The starting design was an antibody Fv modelled against a ferredoxin from Planctomycetota, with its heavy chain (HC) over the target's helices and its light chain (LC) against the neighbouring loops. Every structure and binding verdict here came from computation, not experiment.

Target: MCLLLLSFCGQSVTQAEGQLRAVVDREKCNGCETCVDICPEVFAIEDERAVVKLDPLPARLKDCAVEAAGECMAGAITTVEG

Starting design: VH: QVQLQQSGPELVRPGASVKMSCKASGYTFTTYIMHWVKQRPGQALEWIGMILPRRGRVTLNQKFRGKATLNVDKSSNTAYMQLSSLTSEDSAVYYCARGYYGLRYWGQGTTLTVSS VL: DIQMTQSPASLSASVGETVTITCRASENIFDNLTWYQQKQGKSPQLLVYNANTLAEGVPSRFSGSGSGTQFSLKINSLQPEDFGGYFCQHQYVPPATFGGGTKLEVK

In silico complex, binder last:
């Protein structure tokens, strides 16, 4: 089986996925702090608005940042790749 | 599948208290906000409040302060709402609903009847 | 509190017609307007969030529009299953108030 693979086994090179980033639209943000409650390592409050304090997101925090975006009542948080 | 299973109908007398439950399954209970909504027969929906189970943080509609108390039991993935000092105005269907870009998943409702 | 004024309160229409329901917020809520459908005796179901984004599984004959204080839900080519209750909700700041609702009835 593997004797023929030097000519037919391409190693699959998975491209590195883009890093997930959280972005806060401070004009929309109302300062409710839900994002801090959900994902305190990524979000903080400065000047009565949410800010992102970890950028790009560590892999272990991707889920809570995505959850914070979906739970933001003001719709001020998005997550983007790249 | 996300499911919210609410406790059964309640028939109670004025002045009593009632505690109703909303058992969640199919998702990580502690990271999604649970909302509570009231609907009297033939009437519009009223937002009661919300609770984030991870921290137990409650935000109540001022209209329901002193009336509604929201809690969770993280070990059983269950949200609770207690209504106190019941009157006929409290007769309604009560929904739990899980947030995530709107109230995305709803329980089947708990009917409360307060009979004089 | 932000008040949501929804109109009309009731609406009669025939299958195949196009209808529009409106919702007005007393203050700027940006695009934080959500639409729900509620059939008789059933729990509400999410239709549109962020003013114009359809939830999963919602037919493309539904569309939401608007921003700021003026919002609309449009239903093109009504189907029999579309009759029932509709209501809007803002989620910008607590309390997340609902509109008064629209009952869509078959003519």
């Amino acid at each position: 089986m593997c004797l023929l693979l030097l000519s037919f086994c391409g190693q699959s090179v998975t491209q590195a996925e883009g890093q997930l980033r959280a972005v806060v639209d401070r004009e929309k943000c109302n300062g409710c702090e839900t994002c801090v409650d959900i994902c305190p390592e990524v979000f903080a409050i400065e000047d009565e608005r949410a800010v992102v304090k970890l950028d790009p997101l560590p892999a272990r925090l991707k889920d809570c940042a995505v959850e914070a975006a979906g739970e933001c009542m003001a719709g001020a948080i998005t997550t983007v790749e790249g | 599948q996300v499911q919210l299973q609410q406790s059964g109908p309640e028939l109670v007398r004025p002045g009593a208290s009632v505690k109703m439950s909303c058992k969640a399954s199919g998702y990580t209970f502690t990271t999604y906000i649970m909302h509570w909504v009231k609907q009297r027969p033939g009437q519009a929906l009223e937002w009661i409040g919300m609770i984030l189970p991870r921290r137990g943080r409650v935000t109540l509609n001022q209209k329901f302060r002193g009336k509604a108390t929201l809690n969770v039991d993280k070990s059983s993935n269950t949200a609770y709402m207690q209504l106190s000092s019941l009157t006929s105005e409290d007769s309604a269907v009560y929904y739990c609903a899980r947030g995530y870009y709107g109230l995305r998943y709803w329980g089947q409702g708990t009917t409360l009847t307060v009979s004089s | 509190d932000i008040q949501m004024t929804q109109s009309p309160a009731s609406l009669s229409a025939s299958v195949g017609e196009t209808v529009t329901i409106t919702c007005r917020a007393s203050e700027n809520i940006f695009d934080n307007l959500t639409w729900y459908q509620q059939k008789q005796g059933k729990s509400p179901q999410l239709l549109v969030y962020n003013a114009n984004t359809l939830a999963e599984g919602v037919p493309s004959r539904f569309s939401g529009s608007g921003s700021g204080t003026q919002f609309s839900l449009k239903i093109n080519s009504l189907q029999p299953e579309d009759f029932g209750g509709y209501f809007c909700q803002h989620q910008y700041v607590p309390p997340a108030t609902f509109g008064g609702g629209t009952k869509l009835e078959v003519k």

Numbering runs sequentially along each chain, and residues without an HC or LC label are the target's. CDR-H1 lay against Glu71, CDR-H2 met Asp37 and Ile38, and CDR-H3 covered Ala69 and Gly70. The LC reached Glu27, Lys28, Asn30 and Ala74, while Met73 sat between HC Met50 and LC Gln91.

The first design combined HC Y101N/G102V with LC F30N, and the predicted effect was strongly unfavorable for binding. HC Tyr101 had rested on Ala69 and Gly70, with a backbone-to-backbone hydrogen bond to Gly70, and LC Phe30 had leaned on Glu27 and Lys28. HC Gly102 had no lasting contact. The variant could not be placed reliably, so losing the aromatic rings was only a plausible explanation.

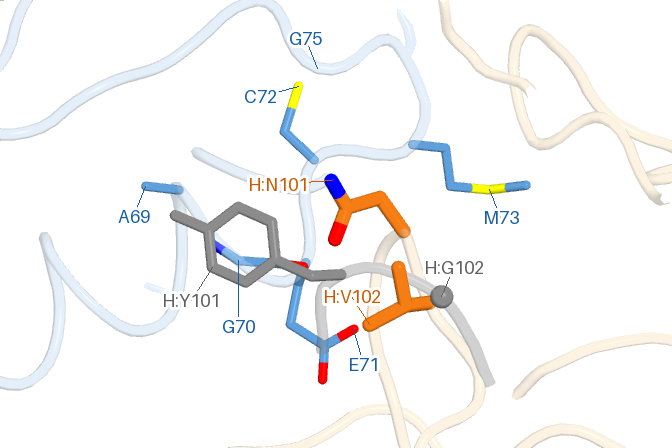
HC Y101N/G102V is laid onto the earlier pose near Ala69, Gly70 and Met73, with old side chains gray, new ones orange and target residues blue. These views use one predicted model apiece and draw its polar contacts as dashes; the text goes by what most predictions agree on, which may be fewer bonds.

With HC T31S/Y32I/R57K, predicted binding stayed about where it was. HC Ser31 was as peripheral as the threonine, and HC Ile32 still lay against Glu71. In CDR-H2, HC Lys57 lost the arginine's hydrogen bond to the Cys32 backbone but kept the salt bridge to Asp37, suggesting that the charge mattered more.

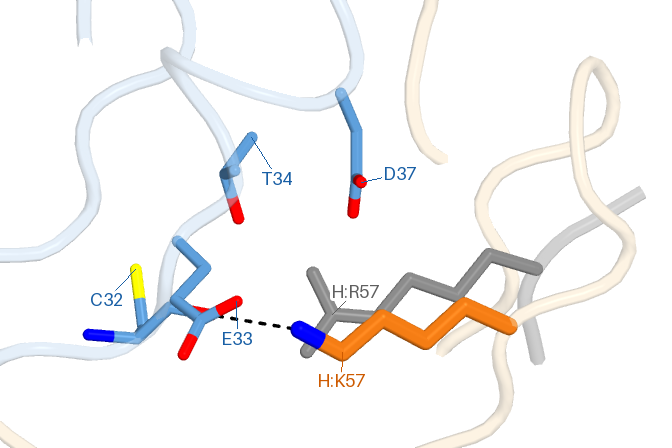
HC R57K is shown with Cys32, Thr34 and Asp37.

Engineered into the starting design, HC R55F/Y100F with LC N32D roughly preserved modelled binding. HC Phe55 took over the contact with Asp37, and HC Phe100 covered Gly70 without needing a hydroxyl. LC Asp32 stayed against Ala74 but lost the hydrogen bond to its backbone, as expected when an amide donor becomes a carboxylate.

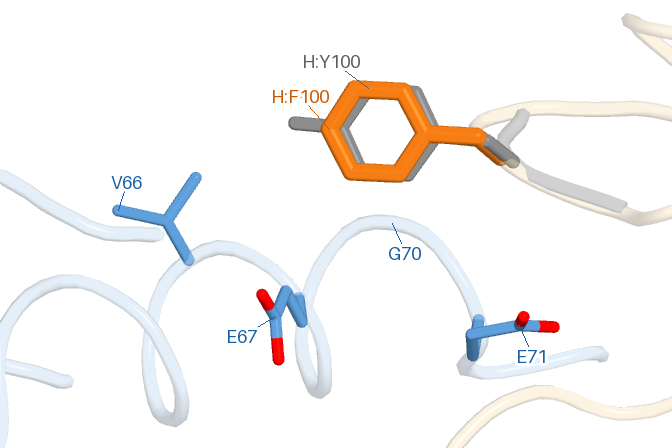
HC Y100F is shown with Val66, Glu67, Gly70 and Glu71.

Next came HC Y32H, predicted to be favorable for binding. In CDR-H1, the tyrosine had simply rested against Glu71, whereas histidine touched and hydrogen-bonded to both Glu67 and Glu71. A compact ring with nitrogen donors seemed well suited to this acidic helix face. HC Ile33 also gained contact with Thr34, HC His35 reached Met73, and HC Arg54 bonded to the Asp37 backbone. This became the best design so far.

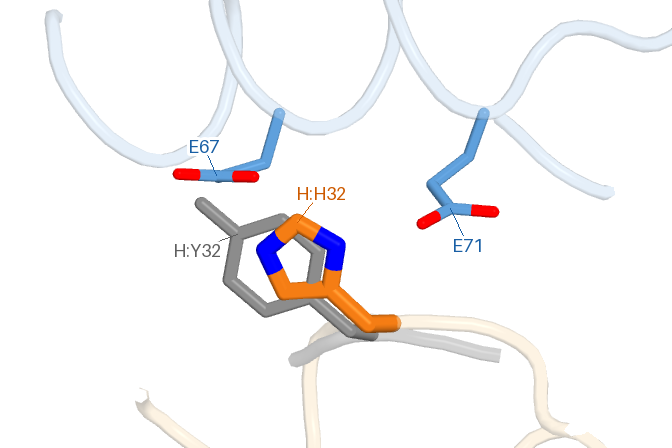
HC Y32H is shown with Glu67 and Glu71.

When HC T31V was paired with LC D31L, predicted binding went down sharply, and no trustworthy pose emerged. HC Thr31 had only grazed Ile38 and Glu71, but LC Asp31 in CDR-L1 had formed a salt bridge with Lys28. Leucine cannot pair with that charge, making it the likelier cause.

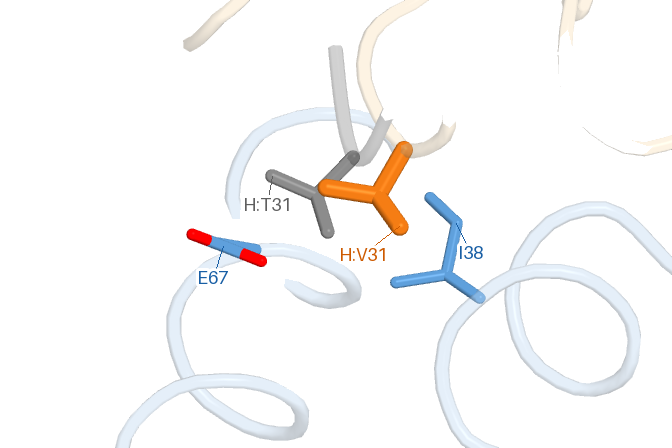
HC T31V is shown with Ile38 and Glu67.

Built into the best design so far, HC Y101P with LC Y92F greatly loosened modelled binding. Proline, lacking both the aromatic ring and a backbone NH, lost the hold on Ala69 and Gly70. In CDR-L3, LC Phe92 kept Ala74 and the backbone bond to Asn30, but had no hydroxyl for the Lys28 backbone. HC His32 also lost its bond to Glu67, and new bonds elsewhere evidently did not compensate.

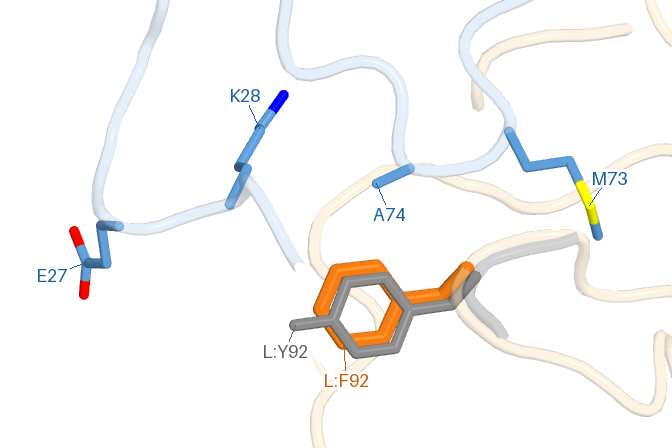
LC Y92F is shown with Glu27, Lys28, Met73 and Ala74.

For HC Y101T with LC Y92W, the computed effect was strongly unfavorable. LC Trp92 spread across Lys28, Cys29, Asn30 and Ala74, though without the hydrogen bond to Lys28. HC Thr101 merely brushed Gly70, and HC His32 again lost its Glu67 bond. Broader coverage of the loops apparently could not offset these losses.

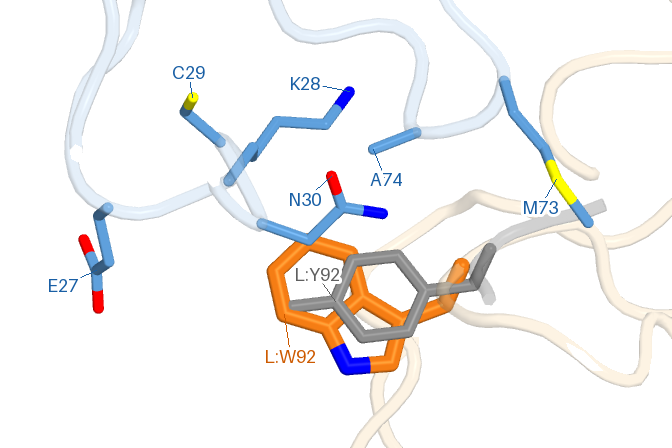
LC Y92W is shown with Lys28, Cys29, Asn30 and Ala74.

With HC G99K alone, predicted binding went down. This CDR-H3 glycine had scarcely reached Glu71, while lysine lay against it and hydrogen-bonded to the backbones of Gly70 and Cys72. LC Pro94 gained contact with Met73, but HC His35 lost it, HC Tyr100 left Glu67, and HC Arg57 lost its Cys32 bond. Fitting in the long side chain may have disturbed the surrounding interface.

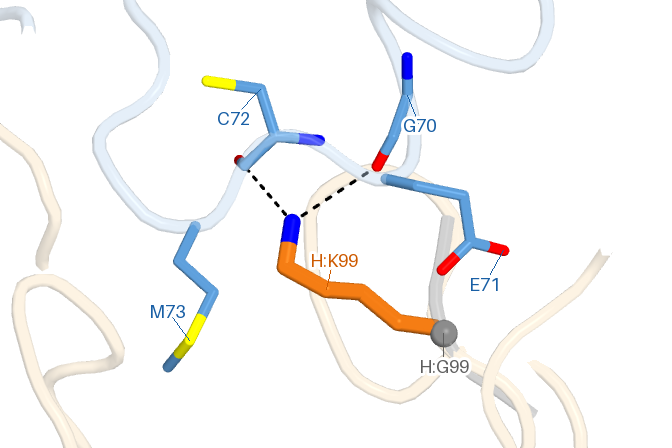
HC G99K is shown with Gly70, Glu71, Cys72 and Met73.

Introduced together, HC T31V and LC Y92D left modelled binding about the same. HC Val31 stayed at the margin of Ile38 and Glu71. LC Asp92 gave up the Lys28 bond and the Ala74 contact, keeping only its backbone bond to Asn30. This tolerance pointed further toward LC D31L and the HC Tyr101 mutations as causes of the earlier large drops.

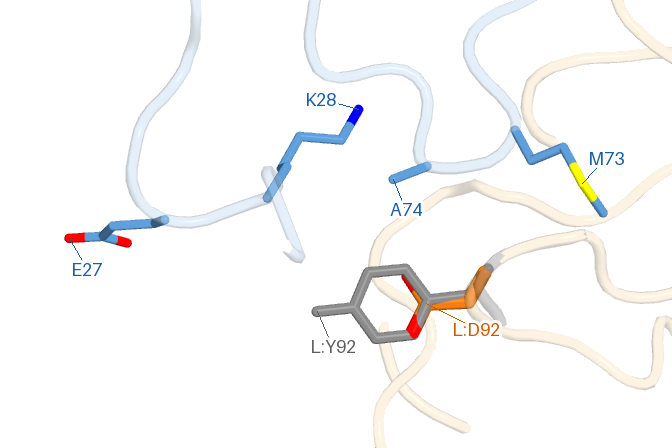
LC Y92D is shown with Glu27, Lys28, Met73 and Ala74.

The combination of HC H35P/Y101S and LC Y92F was predicted to be highly unfavorable. It removed the histidine beside Met73, the ring over Ala69 and Gly70, and the hydroxyl that reached Lys28. Proline might also have distorted the strand at the end of CDR-H1, but without a dependable pose these effects could not be separated.

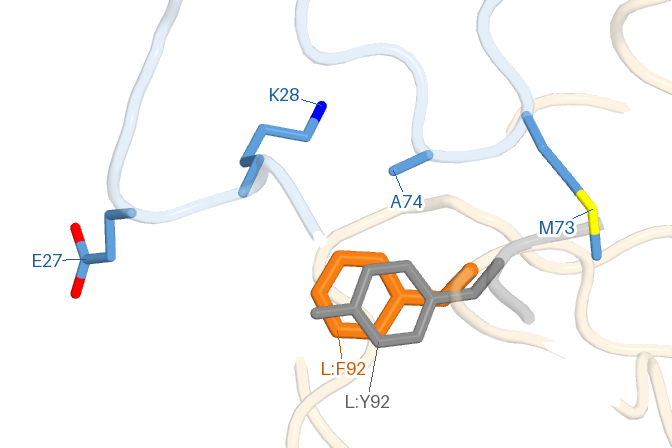
LC Y92F is shown with Glu27, Lys28, Met73 and Ala74.

Under HC R104D, expected binding went down. Neither residue at this CDR-H3 position made lasting contact with the target. LC Asn32 gained a bond to the Gly75 backbone and HC His35 lost Met73, but the contacts offered no clear explanation.

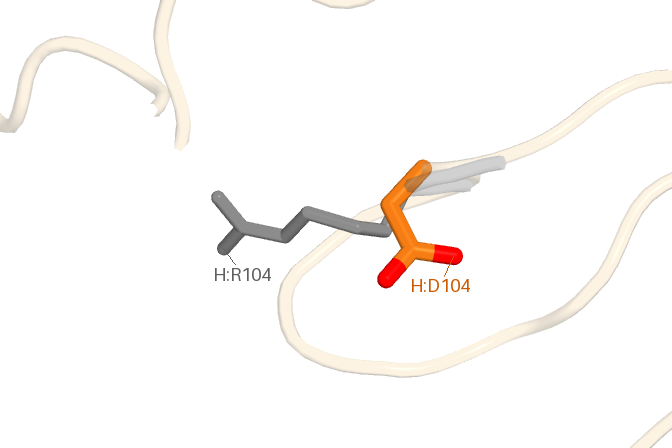
HC R104D is shown with no target residue near enough to draw.

Engineered into the best design so far, HC G99K/R104D with LC V93Q tightened predicted binding. HC Lys99 lay against Glu71, HC Asp104 stayed off the target, and LC Gln93 skimmed Met73 as well as the Asn30 that valine had grazed. Met73 gained LC Pro94 but lost HC His35 and LC Gln91. Each HC mutation had been unfavorable alone, so their opposite charges may have complemented each other within CDR-H3, although LC V93Q could also have contributed. All three were carried forward.

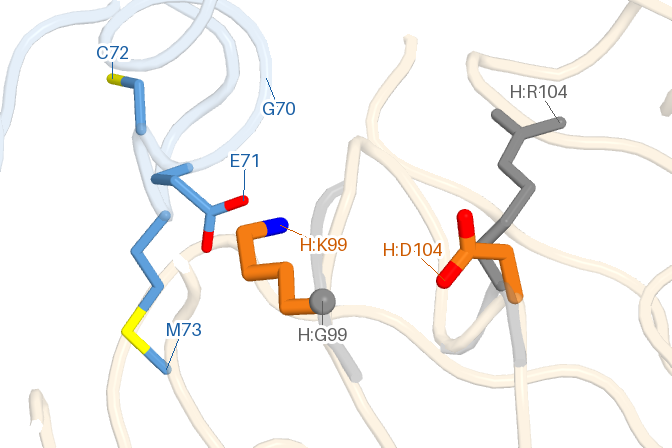
HC G99K/R104D is shown with Gly70, Glu71, Cys72 and Met73.

For LC Q91L/P94S, the modelled effect was strongly unfavorable. In CDR-L3, LC Leu91 was as marginal to Met73 and Ala74 as the glutamine had been, and LC Ser94 retained little of the proline's contact with Met73. HC Lys99 gained bonds to the Gly70 and Glu71 backbones. Thinner cover for Met73 may have mattered, but the contacts did not explain so large a drop.

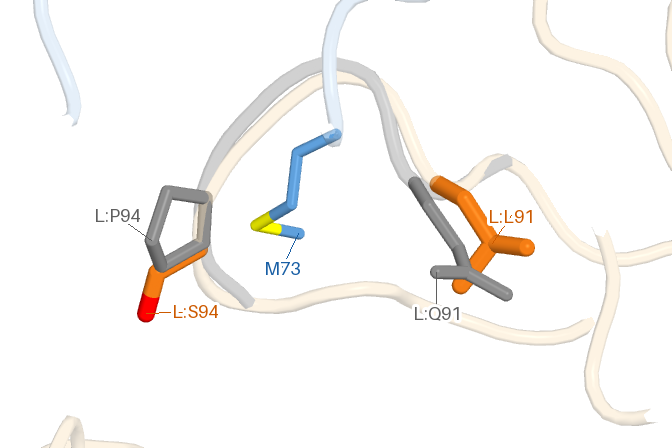
LC Q91L/P94S is shown with Met73.

With HC I33L and LC P94G, predicted binding went up. HC Leu33 kept the isoleucine's backbone bond to Glu71 and added side-chain contact with Glu71 and Met73. LC Gly94 let go of Met73, yet HC His35, HC Lys99 and LC Gln91 all closed against it. The proline was therefore dispensable here, and the pair probably gave the methionine a better pocket. Both mutations joined the best design so far.

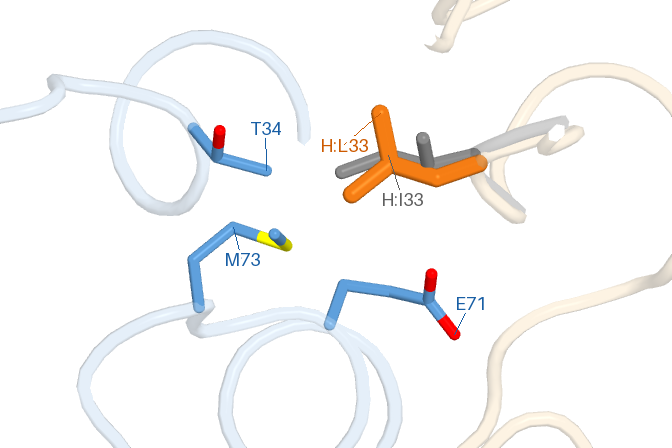
HC I33L is shown with Thr34, Glu71 and Met73.

Added to that design, the HC Y100W mutation roughly preserved computed binding. Tryptophan extended the tyrosine's contact from Gly70 to Val66 and Glu67, while HC His32 lost its contact with Glu67. The larger ring seemed to trade one contact for another.

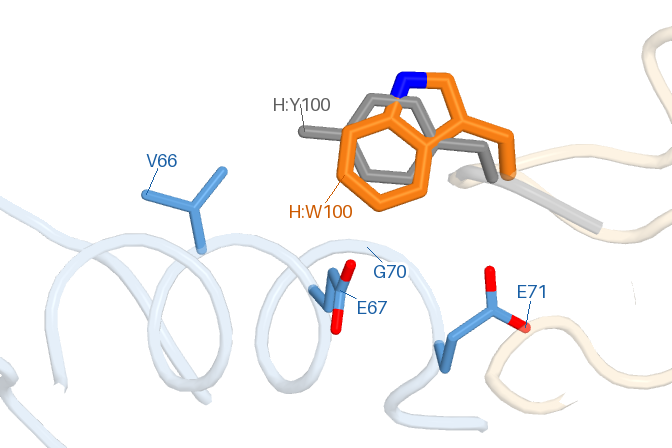
HC Y100W is shown with Val66, Glu67, Gly70 and Glu71.

The predicted effect of LC A96D was strongly unfavorable. This CDR-L3 alanine had sat just within reach of Met73, and the aspartate variant gave no credible pose. A carboxylate was probably hard to accommodate beside the methionine, where the two chains meet.

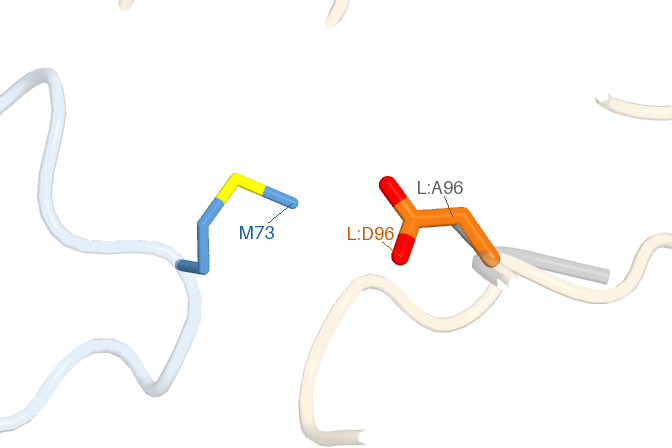
LC A96D is shown with Met73.

The best design overall carried HC Y32H/I33L/G99K/R104D and LC V93Q/P94G. It was predicted to bind far better than the starting design, with a confidently modelled interface.

Final design: VH: QVQLQQSGPELVRPGASVKMSCKASGYTFTTHLMHWVKQRPGQALEWIGMILPRRGRVTLNQKFRGKATLNVDKSSNTAYMQLSSLTSEDSAVYYCARKYYGLDYWGQGTTLTVSS VL: DIQMTQSPASLSASVGETVTITCRASENIFDNLTWYQQKQGKSPQLLVYNANTLAEGVPSRFSGSGSGTQFSLKINSLQPEDFGGYFCQHQYQGPATFGGGTKLEVK

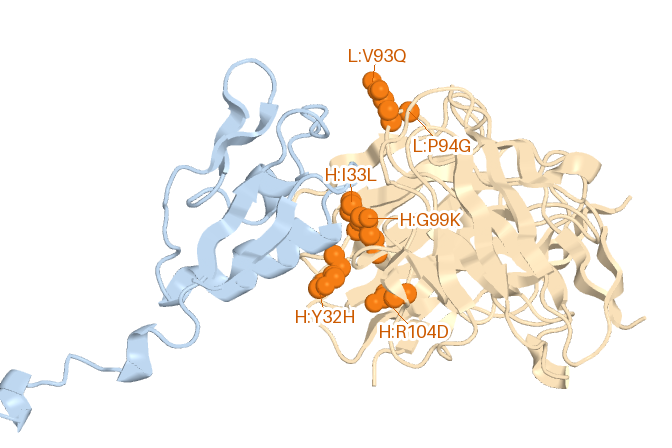
The final complex is shown with the target pale blue, the binder pale orange and the side chains that differ from the start as orange spheres.

On the target's acidic helices, the predictions favored hydrogen-bond donors and positive charge: histidine at HC 32 beside Glu67 and Glu71, and arginine or lysine at HC 57 for Asp37, which HC Arg54 and HC Arg55 also engaged in the final model. Over Gly70 they favored aromatic rings. HC 100 tolerated phenylalanine or tryptophan, whereas every design that replaced HC Tyr101 fared far worse, though always with other mutations present.

On the loops, they favored keeping LC Asp31 opposite Lys28 and enclosing Met73 with HC Leu33, HC His35, HC Met50, HC Lys99 and LC Gln91. They argued against aspartate at LC 96, against the LC Q91L/P94S pair, and against introducing HC Lys99 or HC Asp104 alone, since those helped only in combination with each other and LC Gln93.